Editing a nanobody against aminoglycoside-2''-adenylyltransferase

The target is bacterial aminoglycoside-2''-adenylyltransferase: MRTDIDNWMPITVSRIYEVFSEIPISWCIAGGWALDLHLGNKSRQHSDIDVIIIRKDQLVAYQFLKRDWTLYKAKDGKLMIWEEGEFLNSTNDVWVSKNNNSPWAFQIMLIDSEESCWIYKREKSIKRAINEIFLRTPEGIPYLKPEVQLLYKAGSSQVREKDYNDFQTILPILSLEEKEWLKLSLKQQFPEGHAWVKYLN

The starting nanobody, numbered sequentially rather than by an antibody scheme: QVQLVETGGGLVQPGGSLRLSCTASGFTFSSYLMTWYRQAPGKQRELVAVINNDGSSTNYTDSVRGRFTISRDNTKNMVYLQMNSLKPEDTAVYYCNVRGYMSWGQGTQVTVSS

Structure prediction before any mutation:
Amino acid sequence: MRTDIDNWMPITVSRIYEVFSEIPISWCIAGGWALDLHLGNKSRQHSDIDVIIIRKDQLVAYQFLKRDWTLYKAKDGKLMIWEEGEFLNSTNDVWVSKNNNSPWAFQIMLIDSEESCWIYKREKSIKRAINEIFLRTPEGIPYLKPEVQLLYKAGSSQVREKDYNDFQTILPILSLEEKEWLKLSLKQQFPEGHAWVKYLN
Amino acid sequence: QVQLVETGGGLVQPGGSLRLSCTASGFTFSSYLMTWYRQAPGKQRELVAVINNDGSSTNYTDSVRGRFTISRDNTKNMVYLQMNSLKPEDTAVYYCNVRGYMSWGQGTQVTVSS
Repeated sequence: MRTDIDNWMPITVSRIYEVFSEIPISWCIAGGWALDLHLGNKSRQHSDIDVIIIRKDQLVAYQFLKRDWTLYKAKDGKLMIWEEGEFLNSTNDVWVSKNNNSPWAFQIMLIDSEESCWIYKREKSIKRAINEIFLRTPEGIPYLKPEVQLLYKAGSSQVREKDYNDFQTILPILSLEEKEWLKLSLKQQFPEGHAWVKYLN
Repeated sequence: QVQLVETGGGLVQPGGSLRLSCTASGFTFSSYLMTWYRQAPGKQRELVAVINNDGSSTNYTDSVRGRFTISRDNTKNMVYLQMNSLKPEDTAVYYCNVRGYMSWGQGTQVTVSS
């Protein structure tokens, strides 16, 4: 069990691509790095780096990573070893380090799917085909579409100042379709209103 | 290998015009959103203009809206920035970029001075 939650030395986007390029399952960069990839510009320092894996594919990811990495499930505010053969049904976050004494290198976010659709856990009526929520850089690095990433940031129980700043930074390059999808999704999750909706016209 | 080459910068008087060009290669140009950024001395690099993959949608930072026009020619793999009514505060090195590419070319210098 580890409790060193601030002990981050995140690896680079390029290094993530090297680690994951041969994995036989879908994956993408997520979080603040997904937004910066969409911008084509590093907008701020990032304290971590996130990778999305579909929950049903988790054991393939485990077998792929275990040779070079140590994987920890986030459960009840603690980071515990993810055991071989253990299927994570309710855990959403896996933290990865080189070994038991190393800083955190990257985080895996497990997302839910149903019949080839991504299911947004916080409002399950929001779903899209999995092949429609990813984009690729010109070099082929997959990343989460900006409107989907922004939904995760806006829909969090605590919307941080950096999440608002990320939203404002990317807003000028969102398409009308991306803005409309995010607006409708926020209205669906928050029928009483959401502060970001006024910027999505 | 992605390559982006900016040209068309120069010295111009206030109120004048310039047209910047960006030649793109090493990727499927017509599939990607393109941007112009600029960086003035001692300042952070800032977004100037955005154009989607087929040219049907554009956006601009407020300080250039109505004065600058971004366009593209997907048959020539070119992006353009038409800069009208230039002001001294438009003085900067201008860079084009493609969505997801985290490197920058040499850029092209624009200087607005009498």

Nothing here is measured; all structures and binding effects are computed predictions.

The first variant changes Phe27 to His in the binder's CDR1, where the phenyl ring rests against target Pro138. With His27 in place, the target is predicted to be engaged worse than by the starting design, which remains the reference, meaning the best design so far. The model finds no reliable binding pose. Proline pairs well with a nonpolar aromatic face, and the smaller, more polar imidazole may be a poor substitute.

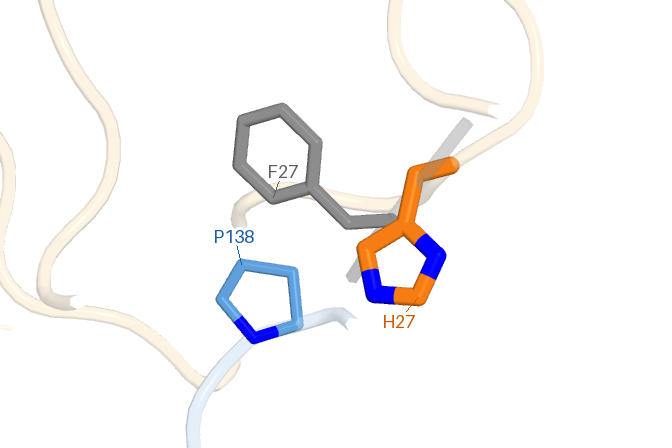
Phe27 to His beside target Pro138, with the old side chain gray, the new one orange and target residues blue. Here and below, any dashes link polar atoms that lie close in one sampled model; the discussion ignores those that don't recur across predictions.

Next is Tyr101 to Phe in CDR3, where the tyrosine lies against target Glu139. The predicted effect on binding, judged against the reference, is a reduction. The variant cannot be placed with confidence. Only a hydroxyl is removed, so that polar group may matter beside the acidic glutamate, although no hydrogen bond is modelled there.

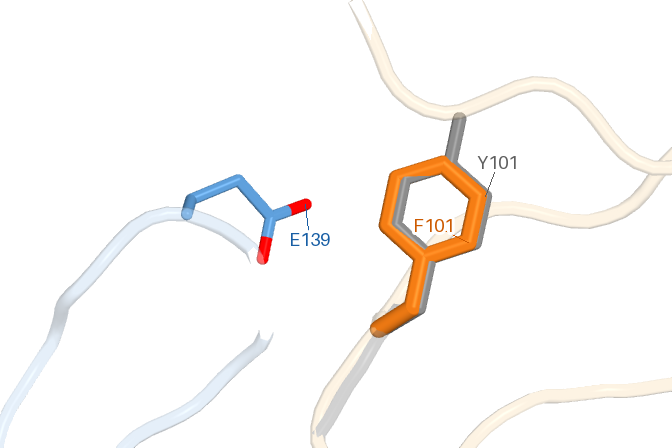
Tyr101 to Phe beside target Glu139.

Tyr32 to Lys replaces a CDR1 residue that packs against target Thr137 and Pro138 and hydrogen-bonds to the Thr137 backbone. This variant is predicted to bind less strongly. No dependable pose emerges. Lysine can donate hydrogen bonds, but its flexible, charged chain probably cannot replace a flat ring against this loop.

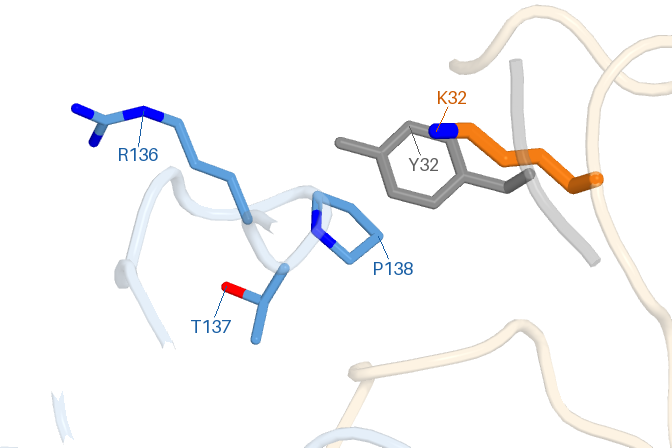
Tyr32 to Lys with target Arg136, Thr137 and Pro138.

Leu33 to Met edits the neighboring CDR1 position, where leucine only grazes target Ile173. With Met33, the binder is expected to bind much better, and this variant becomes the reference. Methionine packs against both His38 and Ile173 of the target, and binder Arg99 gains a hydrogen bond to the backbone of target Arg136. The longer, unbranched side chain likely fills space that leucine cannot reach, which may also help CDR3 settle.

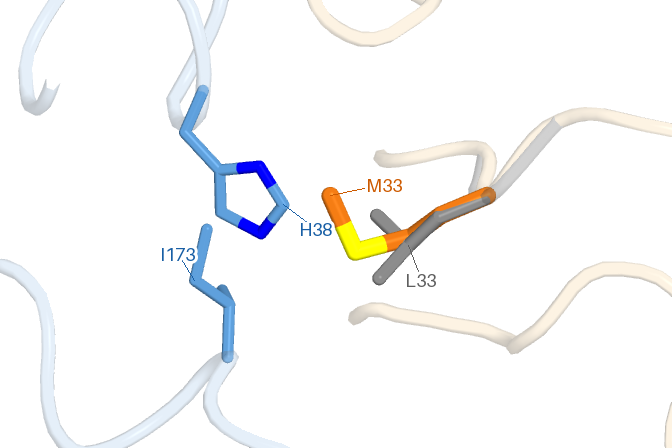
Leu33 to Met with target His38 and Ile173.

On the Met33 background comes Tyr32 to Arg. Here the tyrosine hydrogen-bonds to the backbone of target Arg136 and Thr137, while packing against Thr137 and Pro138. The takeaway is that predicted binding deteriorates sharply. As with lysine, the model has no convincing arrangement for the complex. Arginine's planar tip is evidently no substitute for the ring, and a positive charge near target Arg136 may be unwelcome too.

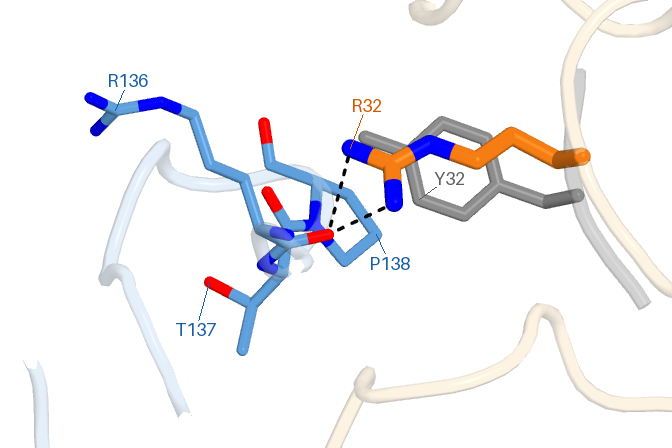
Tyr32 to Arg with target Arg136, Thr137 and Pro138.

Gly100 to Leu adds a side chain in CDR3, at a residue whose backbone hydrogen-bonds to the backbone of target Leu37. With leucine here, the modelled engagement of the target is far worse than the reference's. The pose becomes uncertain. Main chains must come close to form such a bond, so there may be no room for a bulky group.

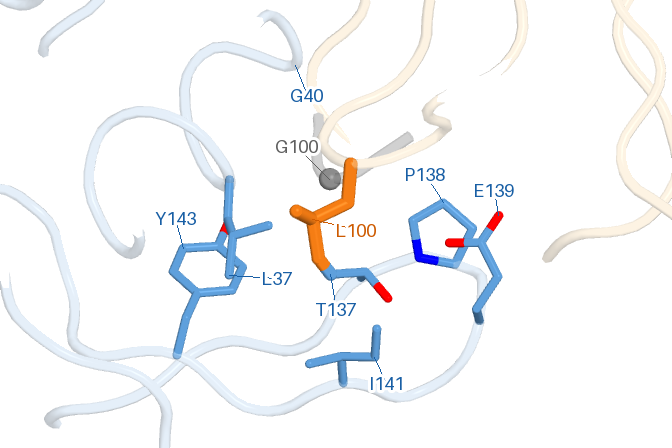
Gly100 to Leu amid target residues including Leu37, Gly40, Thr137 and Tyr143.

Gly100 to Ala puts just a methyl group at that same backbone contact with target Leu37. The computed effect on binding is a large reduction. Again no trustworthy pose is found. Either the fit is too tight even for a methyl, or the loop needs backbone angles that only glycine adopts comfortably.

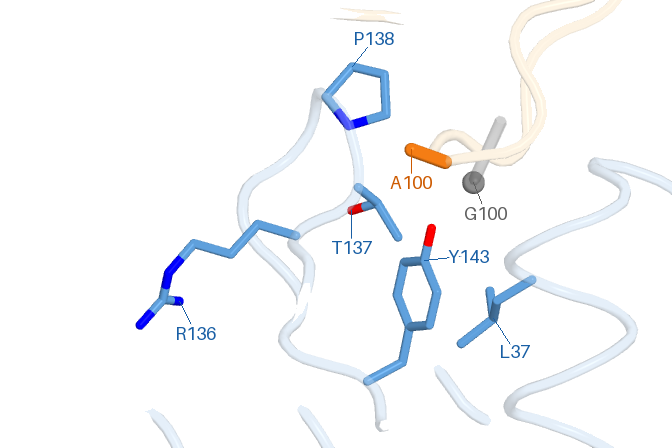
Gly100 to Ala, overlaid on the reference pose, with target Leu37, Arg136, Thr137, Pro138 and Tyr143.

In CDR2, Val50 to Met lengthens a side chain that sits against target Ile173. The variant is predicted to bind less strongly than the reference, so valine stays. Methionine still touches Ile173, and binder Arg99 picks up packing against target Tyr143, so the contacts do not explain the decline. Possibly the extra length brings flexibility without reaching anything new.

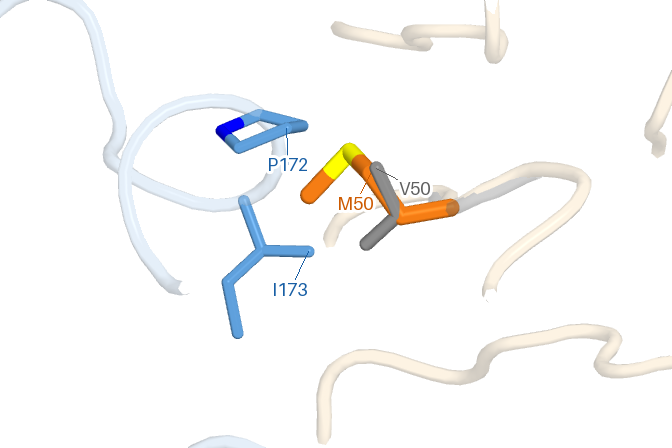
Val50 to Met with target Pro172 and Ile173.

Met102 to Phe alters a CDR3 residue lying across target Leu37, Gly40, Asn41 and Lys42. With Phe102, the binder plausibly binds better in the model, and the edit joins Met33 in the reference. The ring keeps Leu37, Gly40 and Asn41, gives up Lys42, and reaches Trp33 and Asp36 in the target helix. Binder Asn97 also gains packing against target Gly40, as does Arg99 against Tyr143. A broad, rigid ring probably covers this helix end better than a thin chain does.

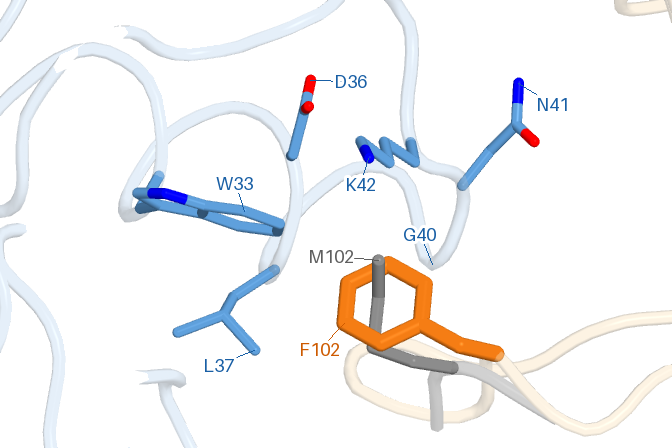
Met102 to Phe with target Trp33, Asp36, Leu37, Gly40, Asn41 and Lys42.

Ser31 to Arg changes a CDR1 residue that has no persistent contact with the target. Predicted binding holds about steady, and the edit is not carried forward. Arginine finds no lasting partner either, which suggests that this side chain stays in solvent, where size and charge matter little.

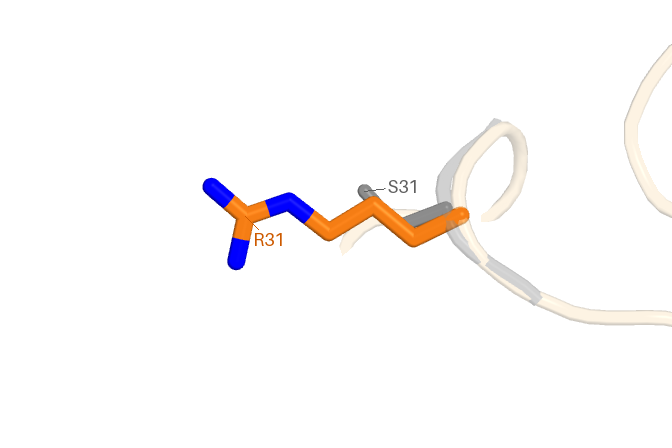
Ser31 to Arg, with no target residue close enough to draw.

Gly100 to Gln tries a polar side chain where the binder's backbone pairs with that of target Leu37. With glutamine in place, the target is predicted to be engaged far worse than by the reference. The model cannot settle on a binding mode. Polarity does no better than the nonpolar options, which points to space or loop geometry as the limit.

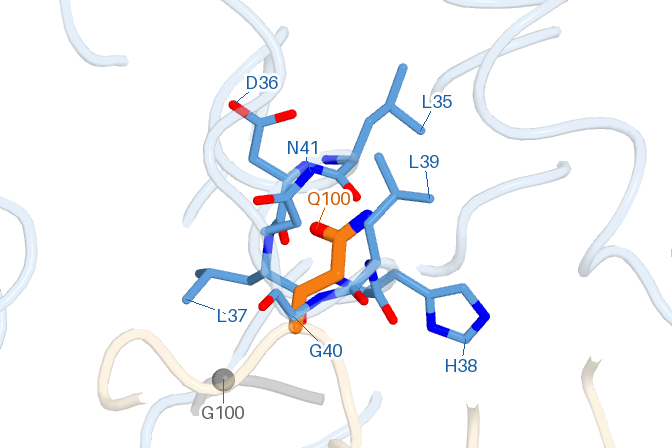
Gly100 to Gln, overlaid on the reference pose, beside the target stretch from Leu35 to Asn41.

Phe102 to Ile swaps out the ring that covers target Trp33, Asp36, Leu37, Gly40 and Asn41. Judged against the reference, the expected effect is a steep reduction in binding. There is no credible pose for this variant. Since methionine and phenylalanine both fit, hydrophobicity alone seems insufficient; isoleucine branches right next to the backbone and may crowd the site or distort the loop.

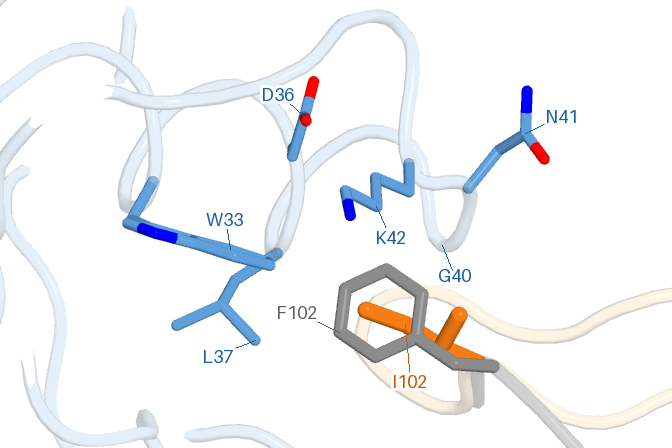
Phe102 to Ile with target Trp33, Asp36, Leu37, Gly40, Asn41 and Lys42.

Tyr32 to Ile places an aliphatic side chain where, in the current reference, tyrosine rests on target Thr137 and Pro138. The variant is predicted to bind much less strongly. Isoleucine keeps Pro138 but loses Thr137. Together with lysine and arginine, this suggests that the position depends on tyrosine's shape and reach, beyond simply being uncharged.

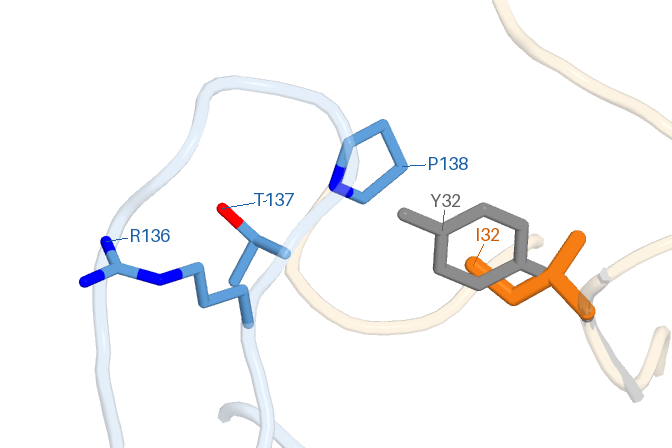
Tyr32 to Ile with target Arg136, Thr137 and Pro138.

Phe102 to Gly removes the side chain spanning target Trp33, Asp36, Leu37, Gly40 and Asn41. With Gly102, the binder is expected to bind worse, and phenylalanine is retained. Glycine makes no sustained contact, so lost packing is the likely cost. The predicted drop is smaller than with isoleucine, hinting that an ill-fitting side chain does more harm here than an empty space.

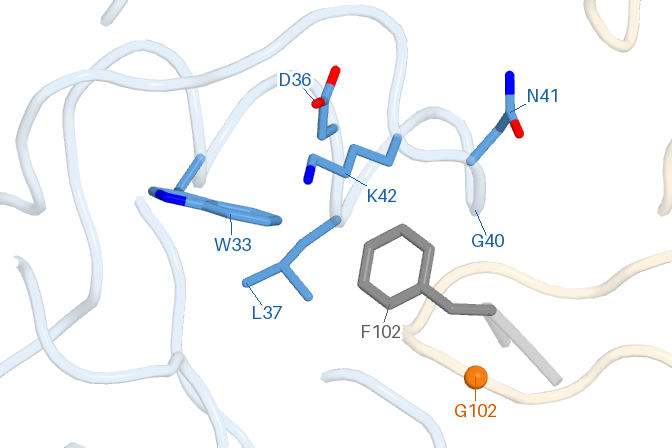
Phe102 to Gly with target Trp33, Asp36, Leu37, Gly40, Asn41 and Lys42.

Asn59 to Tyr edits a CDR2 residue that hydrogen-bonds to the backbone of target Pro172. The upshot is that computed binding deteriorates greatly. Tyrosine packs against Pro172 but loses the hydrogen bond, and binder Arg99 loses its bond to the backbone of target Arg136. The short amide is probably well placed to meet the proline's carbonyl, whereas the larger ring may nudge the whole binder out of position.

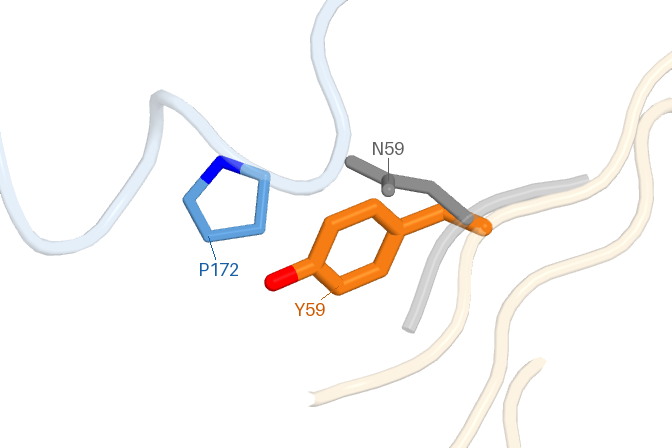
Asn59 to Tyr beside target Pro172.

Gly100 to Val introduces a compact, branched side chain at the backbone hydrogen bond to target Leu37. With valine, modelled engagement of the target is far worse than with the reference. Its placement is unreliable, as it is for leucine, alanine and glutamine. The simplest reading is that this spot needs glycine's small size, its backbone freedom, or both.

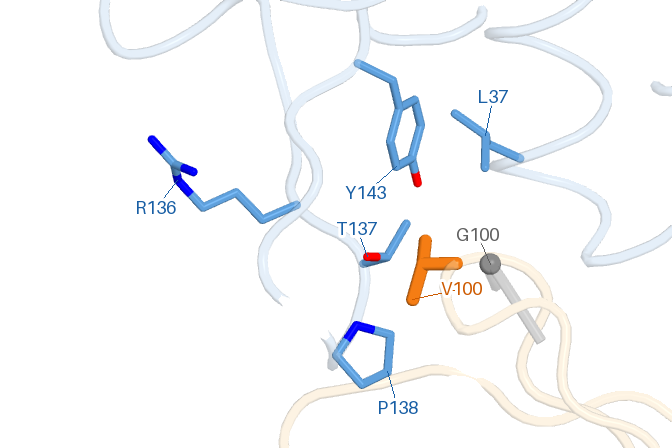
Gly100 to Val, overlaid on the reference pose, with target Leu37, Arg136, Thr137, Pro138 and Tyr143.

Asn52 to Trp enlarges a CDR2 residue that makes no consistent contact with the target. The predicted effect on binding is an improvement, and this variant becomes the reference. Tryptophan packs against target Ile173, Leu174 and Ser175. The large indole likely bridges a gap that asparagine leaves open, extending the nonpolar patch that binder Met33, Leu47 and Val50 form around Ile173.

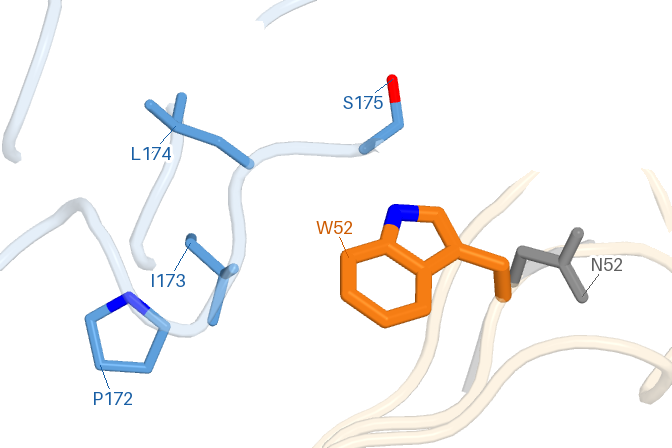
Asn52 to Trp with target Pro172, Ile173, Leu174 and Ser175.

The best design overall carries Leu33 to Met, Asn52 to Trp and Met102 to Phe. It has a confidently modelled interface and is predicted to bind far better than the starting nanobody.

Its sequence is: QVQLVETGGGLVQPGGSLRLSCTASGFTFSSYMMTWYRQAPGKQRELVAVIWNDGSSTNYTDSVRGRFTISRDNTKNMVYLQMNSLKPEDTAVYYCNVRGYFSWGQGTQVTVSS

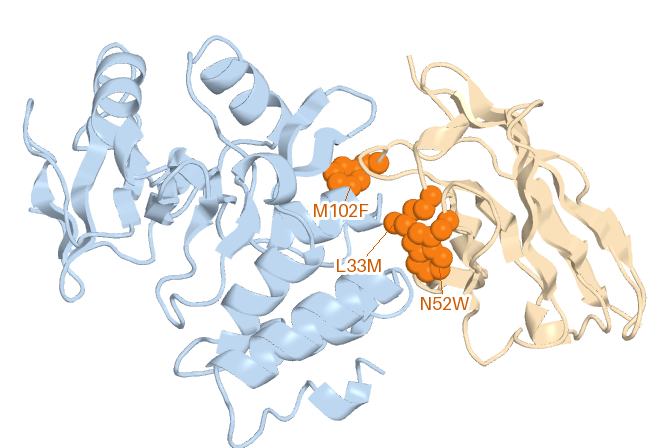
The final complex, with the target pale blue, the binder pale orange and the side chains that differ from the start as orange spheres.

Around target Pro172 to Ser175, the predictions favor nonpolar packing from binder Met33, Val50 and Trp52, alongside framework Leu47, with a short polar Asn59 bonding to the backbone. At the target's helix end and adjoining loop, Trp33 to Asn41, they favor glycine at binder position 100 and an aromatic ring at 102. Binder Tyr37, Asn97, Arg99 and Trp104 also contact this stretch, with Arg99 reaching target Arg136 and Tyr143 as well, though none is tested by an edit. Along target Thr137 to Glu139, the predictions favor keeping binder Phe27, Tyr32 and Tyr101.

They argue against adding a side chain at binder position 100, branching near the backbone or leaving a gap at 102, charged or aliphatic replacements at 32, and lengthening Val50 or Asn59. Added bulk is favored where it reaches target surface that is not yet covered, provided the existing backbone hydrogen bonds survive.